# Designing a Minibinder for a Vibrio Integrase Arm-Type DNA-Binding Domain

The target is an integrase arm-type DNA-binding domain-containing protein from Vibrio, possibly one domain of a longer chain. The binder is a 90-residue minibinder.

Target sequence: MAKRITDATIKALEIRDKEYTFTVDENLQLRLRPKRSSKGKGTKAWQFKYRHPVTRKITKISMGTYPSLRLAAAKLEAAEYRKQMAEAYRSKTFQRK

Starting binder sequence: SEKEKIIKLLIIFLKMRLGAMASGEKDDDIREMVLYYAREAKRKIPKFRKEAEEVIKAVRKGEYRKQKRLLFRIARKAGIEVKFYFPDDQ

Predicted structure:
């Protein structure tokens, strides 16, 4: 039985010595960053990941941090970003002509 | 409508810029999209001209708190709910 990703999965992800990513789906990943100092905390930052329609480079946009933004809400946020990015570049492309 | 699309895009890109600033990330492309849609709003939407001008100035000066207040002010005036998922205190 394949293990599905849940909010508990995200909560349990370890902050490590080096930054790493955890992929949730095509456009959504979590960036886990170590503490910046002995008194700081590591962070779990949600990123919207997409191929920039103009530069063609893979681009990442931070959407918020866990647990302020939990898994279900992060999925909804990524879907909204995807929708609005498509609209933005369609409009800008028409205007360039 | 075209005006509604301009305001929605201004809101989402300003939100994205604030996220990048809060995360210490480069955002040159997002910054330019904020400026683009702020100028469109300034030119095409008298109701939001003042806010659009303030956005352009705050973006250029890198004023995080001002841009955040403008995000929520513009969204409220447009009748659009905005959620922001970065801690207030760093």
């Amino acid at each position: 039985m394949a293990k599905r990703i849940t909010d508990a999965t995200i909560k349990a992800l370890e902050i490590r010595d080096k930054e790493y990513t955890f992929t949730v789906d095509e456009n959504l990943q979590l960036r886990l960053r170590p503490k910046r100092s002995s008194k700081g905390k590591g962070t779990k930052a949600w990123q919207f990941k997409y191929r920039h329609p103009v530069t063609r480079k893979i681009t990442k946009i931070s959407m918020g941090t866990y647990p302020s933004l939990r898994l279900a809400a992060a999925k909804l946020e990524a879907a909204e970003y995807r929708k609005q990015m498509a609209e933005a570049y369609r409009s800008k492309t028409f205007q360039r002509k | 409508s075209e005006k509604e699309k301009i305001i929605k895009l201004l809101i989402i890109f300003l939100k994205m810029r604030l996220g990048a600033m809060a995360s210490g990330e480069k955002d040159d492309d997002i910054r330019e999209m904020v400026l683009y849609y702020a100028r469109e709003a300034k030119r095409k939407i008298p109701k939001f001209r003042k806010e659009a001008e303030e956005v352009i100035k705050a973006v250029r000066k890198g004023e995080y708190r001002k841009q955040k207040r403008l995000l929520f002010r513009i969204a409220r005036k447009a009748g659009i709910e905005v959620k922001f998922y970065f801690p207030d205190d760093q």

The target offers a long helix, running through Glu77, Tyr81, Met85, Ala88, Tyr89 and on to Arg96, beside a sheet surface that includes Arg31, His52, Ile61 and Ser62. The loop residues Ser68 and Leu69 lie nearby. The starting binder lays its helix 1 along the target helix, with Leu9, Ile12, Phe13 and Met16 supplying nonpolar contacts. Helix 2 adds Met33, Tyr36 and Tyr37, the loop between the helices brings Glu25 to Arg31, and the chain's end places Tyr85 and Phe86 by the target's sheet and loop.

The structures and the binding outcomes below are all computed predictions; none has been measured. Each candidate is compared with the baseline, meaning the best design so far, which at first is the starting binder.

## 1. Candidate V34A + Y36L

Problem: Both swaps sit on binder helix 2. Val34 has no steady target contact, while Tyr36 hydrogen-bonds to target Gln95. What happens when both side chains become smaller and Tyr36 loses its polar group?

Solution: Predicted affinity stays about level, so the baseline is unchanged. Neither Ala34 nor Leu36 forms a steady target contact. The lost hydrogen bond probably contributes little here, since giving it up costs nothing visible.

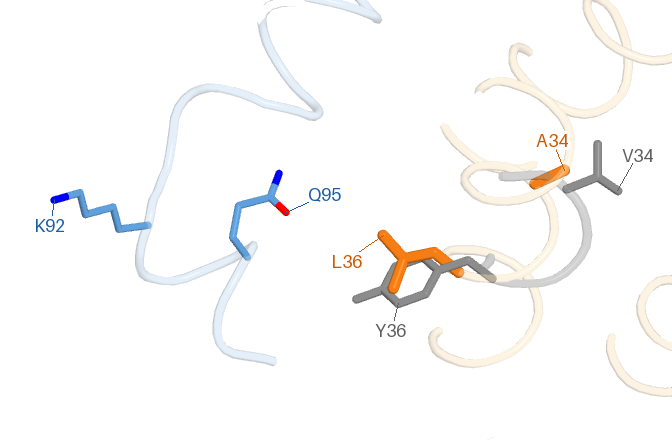
Close-up of V34A + Y36L near target residues Lys92 and Gln95, with the old side chains in gray, the new ones in orange and the target's residues in blue. Dashes in these pictures mark polar contacts in a single prediction; only those that persist from model to model count as bonds in the text.

## 2. Candidate K5V + Y85N

Problem: Lys5, on helix 1, packs against target Glu87 and forms a salt bridge with it. Tyr85, in the closing loop, packs on target Leu69 and shares a backbone-to-backbone hydrogen bond with Thr65. Can a small nonpolar residue and a small polar one take over?

Solution: Predicted affinity falls steeply, and the baseline stays. Val5 only grazes Glu87 and Ala88. Asn85 still packs on Leu69 and gains a hydrogen bond to Glu77, but the bond with Thr65 is gone. Losing a charge pair at Glu87 may hurt, though the two swaps cannot be separated.

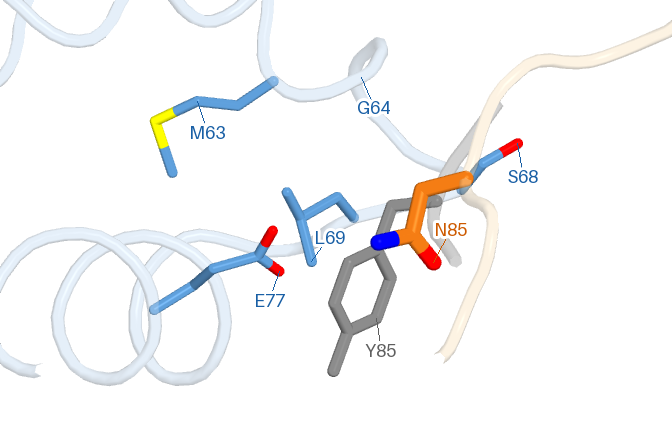
Close-up of Y85N with target residues Met63, Gly64, Ser68, Leu69 and Glu77.

## 3. Candidate Y36H + Y37I

Problem: These neighbors on helix 2 both use polar contacts: Tyr36 hydrogen-bonds to target Gln95, and Tyr37 to the backbone of Ala88. Does the interface need those two bonds?

Solution: The candidate is expected to bind about as well as the baseline, which is kept. His36 and Ile37 both pack on target Phe94 instead, and binder Phe13 reaches Phe94 too, while Met33 loses Tyr89. New nonpolar and aromatic contact with Phe94 plausibly offsets the missing hydrogen bonds.

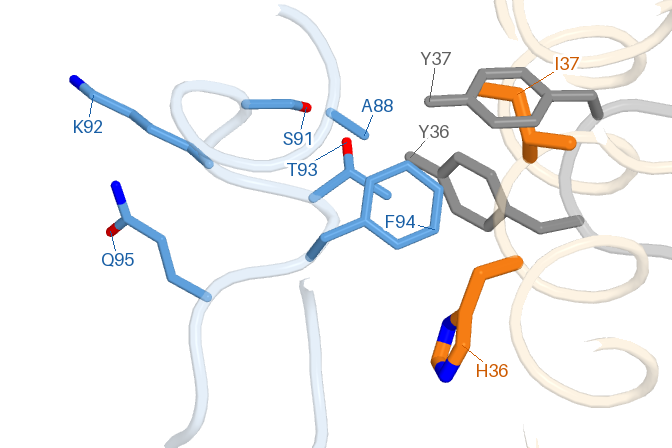
Close-up of Y36H + Y37I with target residues Ala88, Ser91, Lys92, Thr93, Phe94 and Gln95.

## 4. Candidate E25H

Problem: Glu25 sits in the loop between helices 1 and 2, where it forms a salt bridge with target Arg31 and a hydrogen bond to Ser62. Could histidine, also polar but without the negative charge, serve there?

Solution: This is expected to be a weaker binder, and the baseline holds. His25 makes only light contact with target Ile58, Thr59 and Lys60. Farther off, Lys5 loses its salt bridge with Glu87. The likeliest reason is charge: histidine cannot replace glutamate as a partner for a positive arginine.

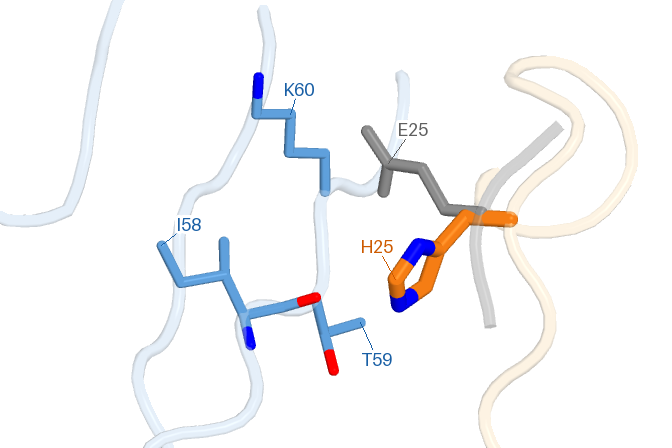
Close-up of E25H with target residues Ile58, Thr59 and Lys60, the old binder laid onto the new pose.

## 5. Candidate G19R

Problem: Gly19, on helix 1, has no side chain and lies lightly against target Ser62. Is there room here for a long, positively charged arginine?

Solution: Predicted affinity drops by a large margin, so the baseline does not move. The model finds no trustworthy placement for Arg19, and so there are no new contacts to read. Sheer size is a reasonable suspect, because the swap puts a bulky side chain where there was none.

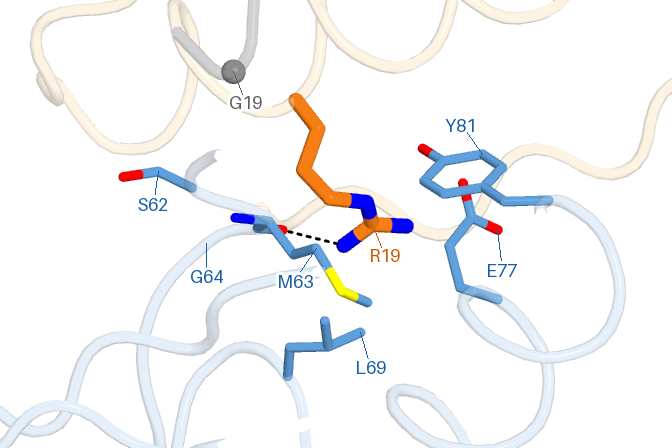
Close-up of G19R with target residues Ser62, Met63, Gly64, Leu69, Glu77 and Tyr81.

## 6. Candidate E25K

Problem: Here Glu25, the loop residue paired with target Arg31 and bonded to Ser62, has its charge reversed. How does a lysine fare in that spot?

Solution: Predicted affinity falls, and the baseline remains. The binder shifts on the target, leaving Lys25 with only a faint contact to Lys60. Gly19 gains a backbone-to-backbone hydrogen bond with Ser62, but Phe13 and Leu9 both lose Ala88. Like charges probably explain much of this, since Lys25 would face a positively charged patch.

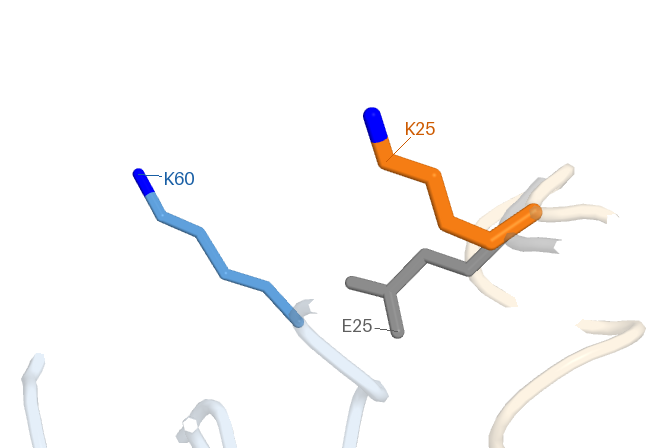
Close-up of E25K with target residue Lys60, the old binder laid onto the new pose.

## 7. Candidate K5V + F13R

Problem: Lys5 pairs with target Glu87. Two turns along helix 1, Phe13 packs on Met85 and Ala88. What follows when the charge leaves position 5 and a charge enters position 13?

Solution: The candidate is expected to be a far weaker binder, and the baseline stays in place. Neither new residue settles into a reliable position. A charged arginine suits the nonpolar surface of Met85 and Ala88 poorly, which may be the main problem, but K5V is present too and the pair cannot be split.

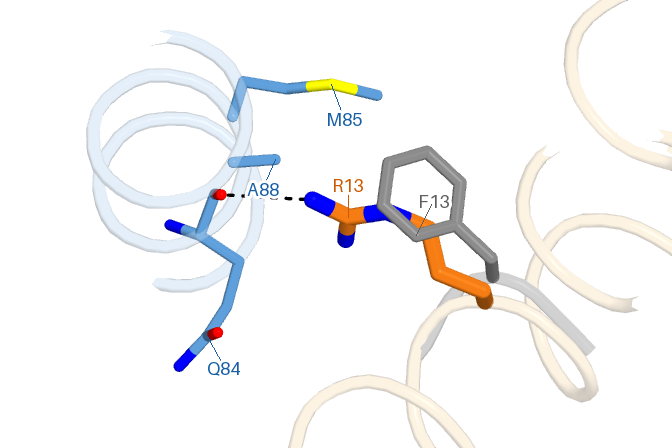
Close-up of F13R with target residues Gln84, Met85 and Ala88.

## 8. Candidate I12Y + F13D

Problem: Ile12 packs on target Tyr81 and Gln84, and its neighbor Phe13 on Met85 and Ala88. Can this part of helix 1 accept a larger, partly polar ring beside a short acidic side chain?

Solution: A large fall in predicted affinity leaves the baseline as it was. Again the model offers no dependable pose, so the contacts of Tyr12 and Asp13 are unknown. A negative charge in place of a nonpolar ring is a likely cause, although the share owed to Tyr12 stays open.

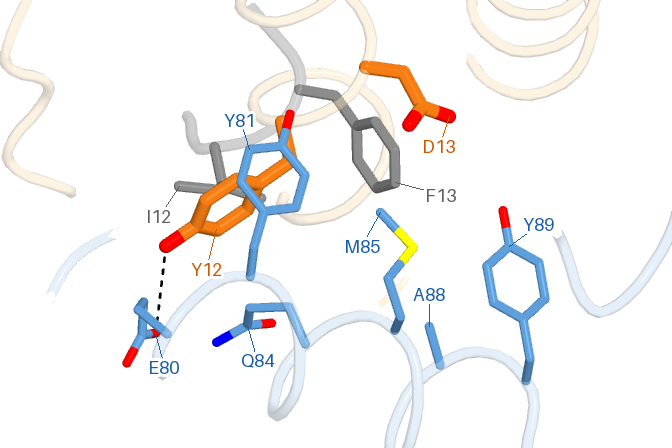
Close-up of I12Y + F13D with target residues Glu80, Tyr81, Gln84, Met85, Ala88 and Tyr89.

## 9. Candidate K8R + L9F

Problem: Lys8 just reaches target Gln84, and Leu9 packs on Gln84 and Ala88. What changes if position 8 keeps its positive charge while position 9 trades a branched side chain for an aromatic ring?

Solution: Predicted affinity rises, and this candidate becomes the new baseline. Arg8 still only brushes Gln84, while Phe9 packs on Glu87 and Ala88. Phe13 now also meets Tyr89, and Met33 meets Ala88, though Lys5 loses its salt bridge. The larger nonpolar ring at position 9 may help cover the target helix, but neither swap is tested alone.

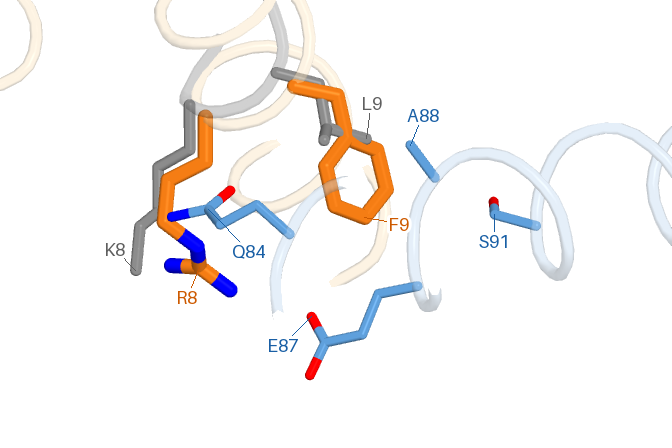
Close-up of K8R + L9F with target residues Gln84, Glu87, Ala88 and Ser91.

## 10. Candidate D29E + Y85E

Problem: In the new baseline, Asp29 at helix 2 packs on and hydrogen-bonds to target His52. Tyr85 packs on Leu69 and shares its backbone bond with Thr65. How does the interface take two glutamates at these sites?

Solution: The result is a weaker predicted binder, so the baseline is retained. Glu29 still packs on His52 without the hydrogen bond. Glu85 only skims Gly64, Thr65 and Ser68, and Glu25 loses its hydrogen bonds to Ser62. A charged side chain is a poor match for nonpolar Leu69, a plausible part of the loss, though both swaps may contribute.

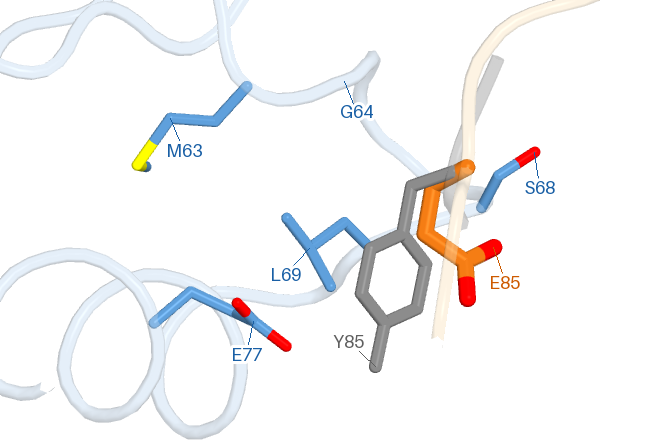
Close-up of Y85E with target residues Met63, Gly64, Ser68, Leu69 and Glu77.

## 11. Candidate I12F

Problem: Ile12 sits mid-helix 1 against target Tyr81 and Gln84. Does a larger aromatic side chain gain anything there?

Solution: Predicted affinity barely changes, and the baseline is not replaced. Phe12 keeps both contacts and adds Met85, while Met33 on helix 2 lets go of Ala88. The bigger ring clearly fits in the model, and its added nonpolar contact may simply be balanced by the one lost.

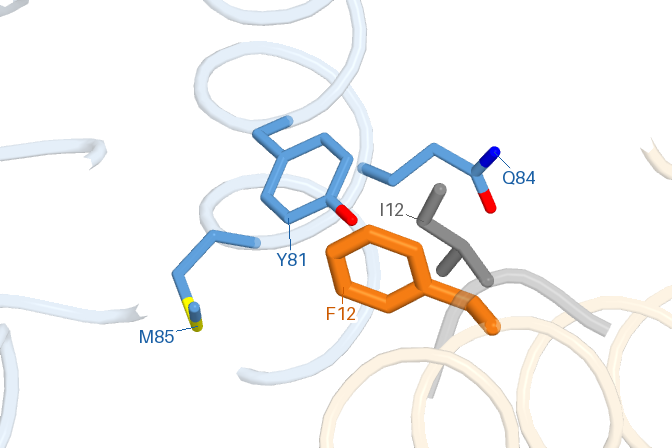
Close-up of I12F with target residues Tyr81, Gln84 and Met85.

## 12. Candidate M16Y + Y37I

Problem: Met16, on helix 1, packs on target Ile61, Tyr81 and Met85. Tyr37, on helix 2, packs on Ala88 and hydrogen-bonds to the backbone of Ala88 and Lys92. Can both positions change character together?

Solution: Predicted affinity falls sharply, and the baseline survives. The binder moves: Tyr16 keeps Ile61 and Tyr81 but not Met85, and Ile37 packs on Phe94. Phe9, Phe13 and Met33 also turn to Phe94, with Phe13 giving up Ala88 and Tyr89. Tyrosine's bulk and polarity may suit this nonpolar site less well than methionine, but the pair leaves that unproven.

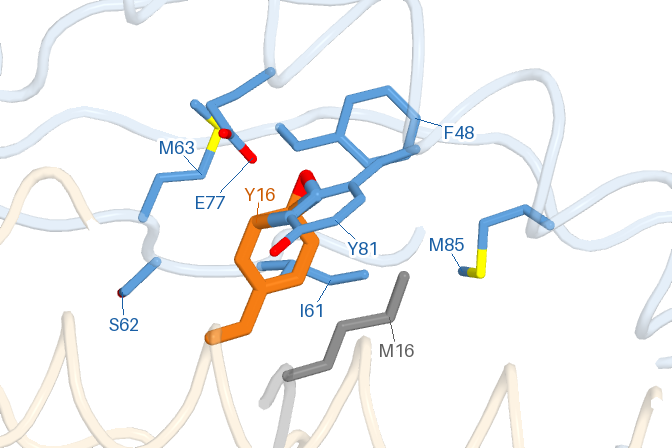
Close-up of M16Y with target residues Phe48, Ile61, Ser62, Met63, Glu77, Tyr81 and Met85.

## 13. Candidate Y36L

Problem: In the current baseline, Tyr36 packs on target Lys92 and hydrogen-bonds to Gln95. What does leucine do here without any companion swap?

Solution: Predicted affinity rises, and Y36L joins the baseline. Leu36 packs on Thr93, Phe94 and Lys97. Met33 also gains Phe94, and Tyr37 picks up Ser91 and Thr93, while Ile30 loses Ile61. Nonpolar leucine probably suits Phe94 well. With V34A on the earlier baseline the same swap is neutral, so its value may depend on the surrounding design.

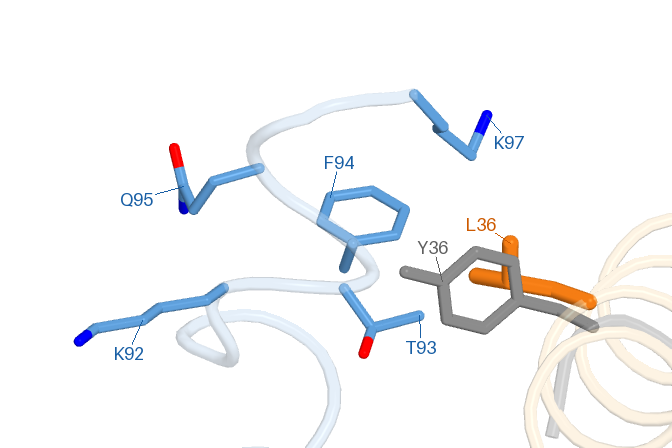
Close-up of Y36L with target residues Lys92, Thr93, Phe94, Gln95 and Lys97.

## 14. Candidate M33E

Problem: Met33, on helix 2, packs on target Ala88, Tyr89 and Phe94. Lys92 is close by. Would a glutamate that can pair with this lysine be a fair exchange?

Solution: The candidate is expected to bind much more weakly, so the baseline carries on. Glu33 does form a salt bridge with Lys92, but all three nonpolar contacts vanish, Leu36 loses Thr93 and Phe94, and Phe13 loses Tyr89. One charge pair apparently does not repay the loss of so much nonpolar packing.

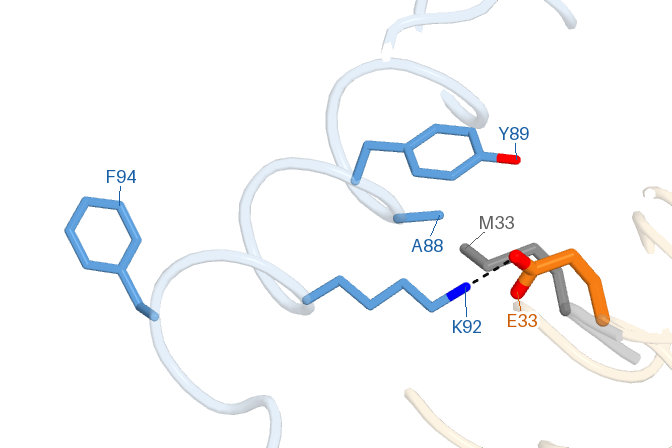
Close-up of M33E with target residues Ala88, Tyr89, Lys92 and Phe94.

## 15. Candidate F13M

Problem: Phe13 now packs on target Met85, Ala88 and Tyr89. Methionine is also nonpolar and fairly large. Is that enough, or does the ring itself matter?

Solution: Predicted affinity drops heavily, and the baseline stands. Met13 holds on to Met85 alone. Met33 loses Tyr89 as well, and Glu25 loses its hydrogen bonds to Ser62. As this is a single swap, the loss belongs to position 13, where an aromatic ring seems to cover Ala88 and Tyr89 in a way methionine does not.

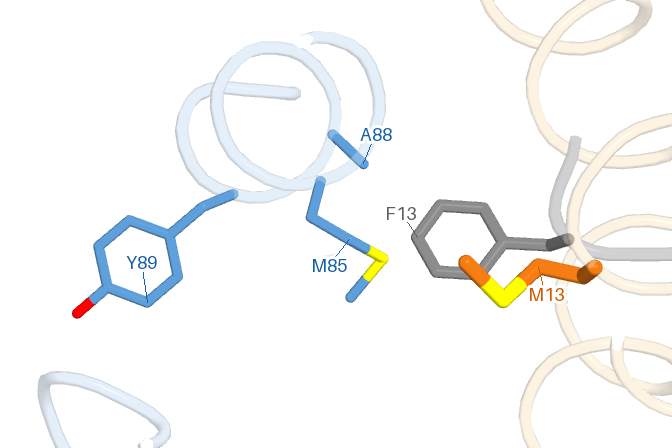
Close-up of F13M with target residues Met85, Ala88 and Tyr89.

## 16. Candidate I12F + S23G

Problem: Ile12 packs on target Tyr81 and Gln84. Ser23, at the end of helix 1, hydrogen-bonds to Ser62. What results from an aromatic ring at the first position and no side chain at the second?

Solution: This is expected to be a stronger binder, and both swaps enter the baseline. Phe12 adds Met85 to its contacts, and Gly23 makes a backbone hydrogen bond to Arg31. Ala20 and Glu25 now pack on Ile61, while Tyr37 loses Ala88. Phe12's extra nonpolar contact may contribute, yet I12F alone is neutral on an earlier baseline, so the credit remains undivided.

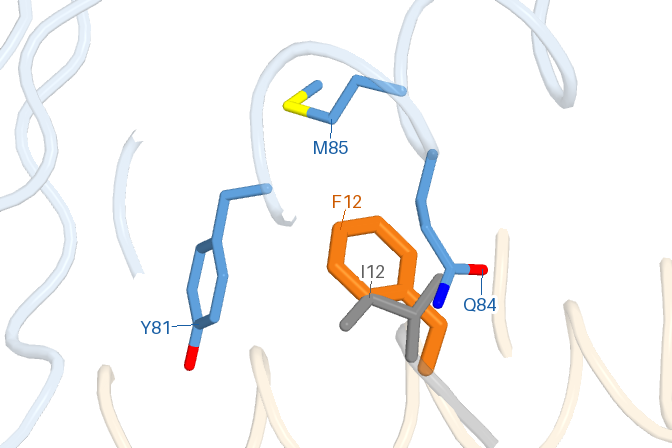
Close-up of I12F with target residues Tyr81, Gln84 and Met85.

## 17. Candidate F12R + E25A

Problem: Phe12 packs on target Tyr81, Gln84 and Met85. Glu25 pairs with Arg31, hydrogen-bonds to Gln47 and Ser62, and packs on Ile61. How much does the design lean on these two side chains?

Solution: Predicted affinity plunges, and the baseline is kept. Arg12 retains only Gln84, and Ala25 scarcely meets Lys60. Phe13 loses Tyr89, and Ala20 loses Ile61. Alanine has no charge to offer Arg31, and arginine is a poor match for Met85. Either could drive the loss.

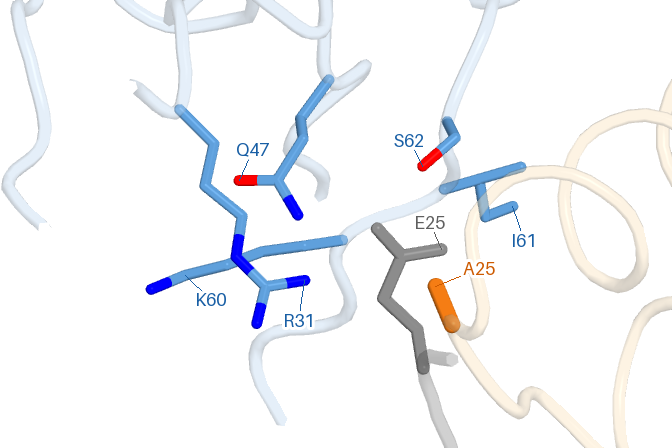
Close-up of E25A with target residues Arg31, Gln47, Lys60, Ile61 and Ser62.

## 18. Candidate G23S + F86Y

Problem: Gly23 makes a backbone hydrogen bond to target Arg31. Phe86, near the end of the chain, packs on Ser62, Met63 and Gly64. What if both gain a hydroxyl group?

Solution: Predicted affinity falls, and the baseline does not change. Ser23 hydrogen-bonds to Ser62 and, through its backbone, to Arg33. Tyr86 hydrogen-bonds to the backbone of Met63 and Gly64. Yet Ala20 and Glu25 both lose Ile61. The new hydrogen bonds would suggest a gain, so the contacts do not fully explain this result.

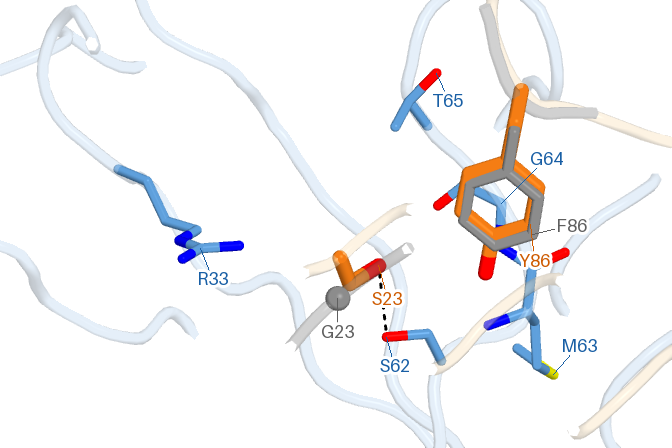
Close-up of G23S + F86Y with target residues Arg33, Ser62, Met63, Gly64 and Thr65.

## 19. Candidate E2L

Problem: Glu2, at the start of helix 1, lightly touches target Lys92 and Thr93. Does a nonpolar side chain do better at this edge?

Solution: Predicted affinity is essentially unchanged, so the baseline is not updated. Leu2 has a slight contact with Thr93 and none with Lys92. With so little contact before or after, the position probably has little influence.

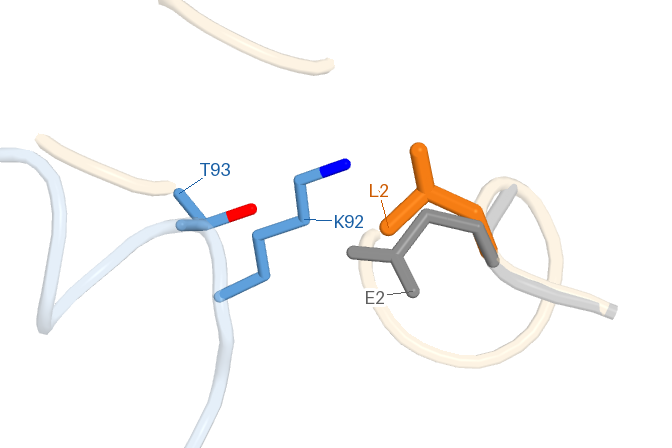
Close-up of E2L with target residues Lys92 and Thr93.

## The final design

The overall best is the candidate from section 16, which carries K8R + L9F + Y36L + I12F + S23G. It is predicted to bind far more strongly than the starting design.

Final binder sequence: SEKEKIIRFLIFFLKMRLGAMAGGEKDDDIREMVLLYAREAKRKIPKFRKEAEEVIKAVRKGEYRKQKRLLFRIARKAGIEVKFYFPDDQ

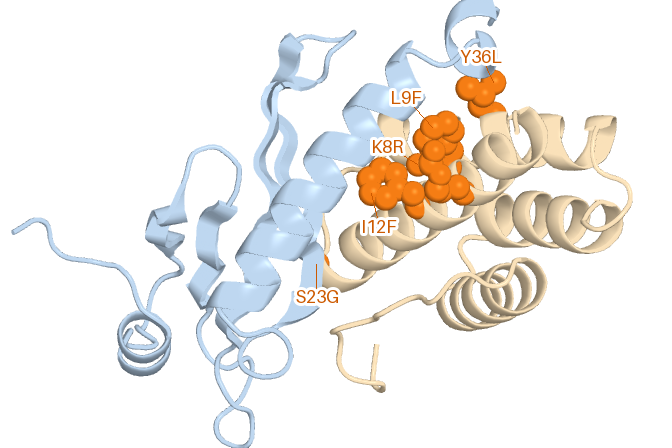
The whole final complex, with the target in pale blue, the binder in pale orange and the side chains that differ from the start as orange spheres.

## What this target wants from a binder

The predictions favor a nonpolar face laid along the target helix. Position 13 is the clearest case: it wants phenylalanine against Ala88 and Tyr89. Methionine alone costs a great deal, and the pairs containing arginine or aspartate also fare very badly. Position 33 wants methionine, since glutamate loses heavily even with a salt bridge to Lys92. Leucine at 36 helps in the later design, through Thr93, Phe94 and Lys97. Phenylalanine at 9 and 12 belongs to improved pairs, but neither ring has a proven benefit of its own. Methionine at 16 is worth keeping, with the doubt that its tyrosine variant is tested only beside another swap.

Position 25 wants glutamate, facing Arg31 and Ser62. Histidine and lysine each weaken the prediction alone, and alanine appears in a pair that does much worse. Elsewhere, charges work best opposite their partners: in the final model Arg8 meets Glu87, Lys15 meets Glu77 and Glu40 meets Arg96. Arg43 and Lys44 lie near Arg96 with the same charge, an untested spot that may merit attention.

Small residues matter too. Glycine at 19 should not become arginine, and glycine at 23 is favored, though only in paired tests. At the chain's end, Tyr85 and Phe86 are the safer choices, again on paired evidence. What to avoid, above all, is a charge placed against Met85, Ala88 and Tyr89, or the loss of the negative charge facing Arg31.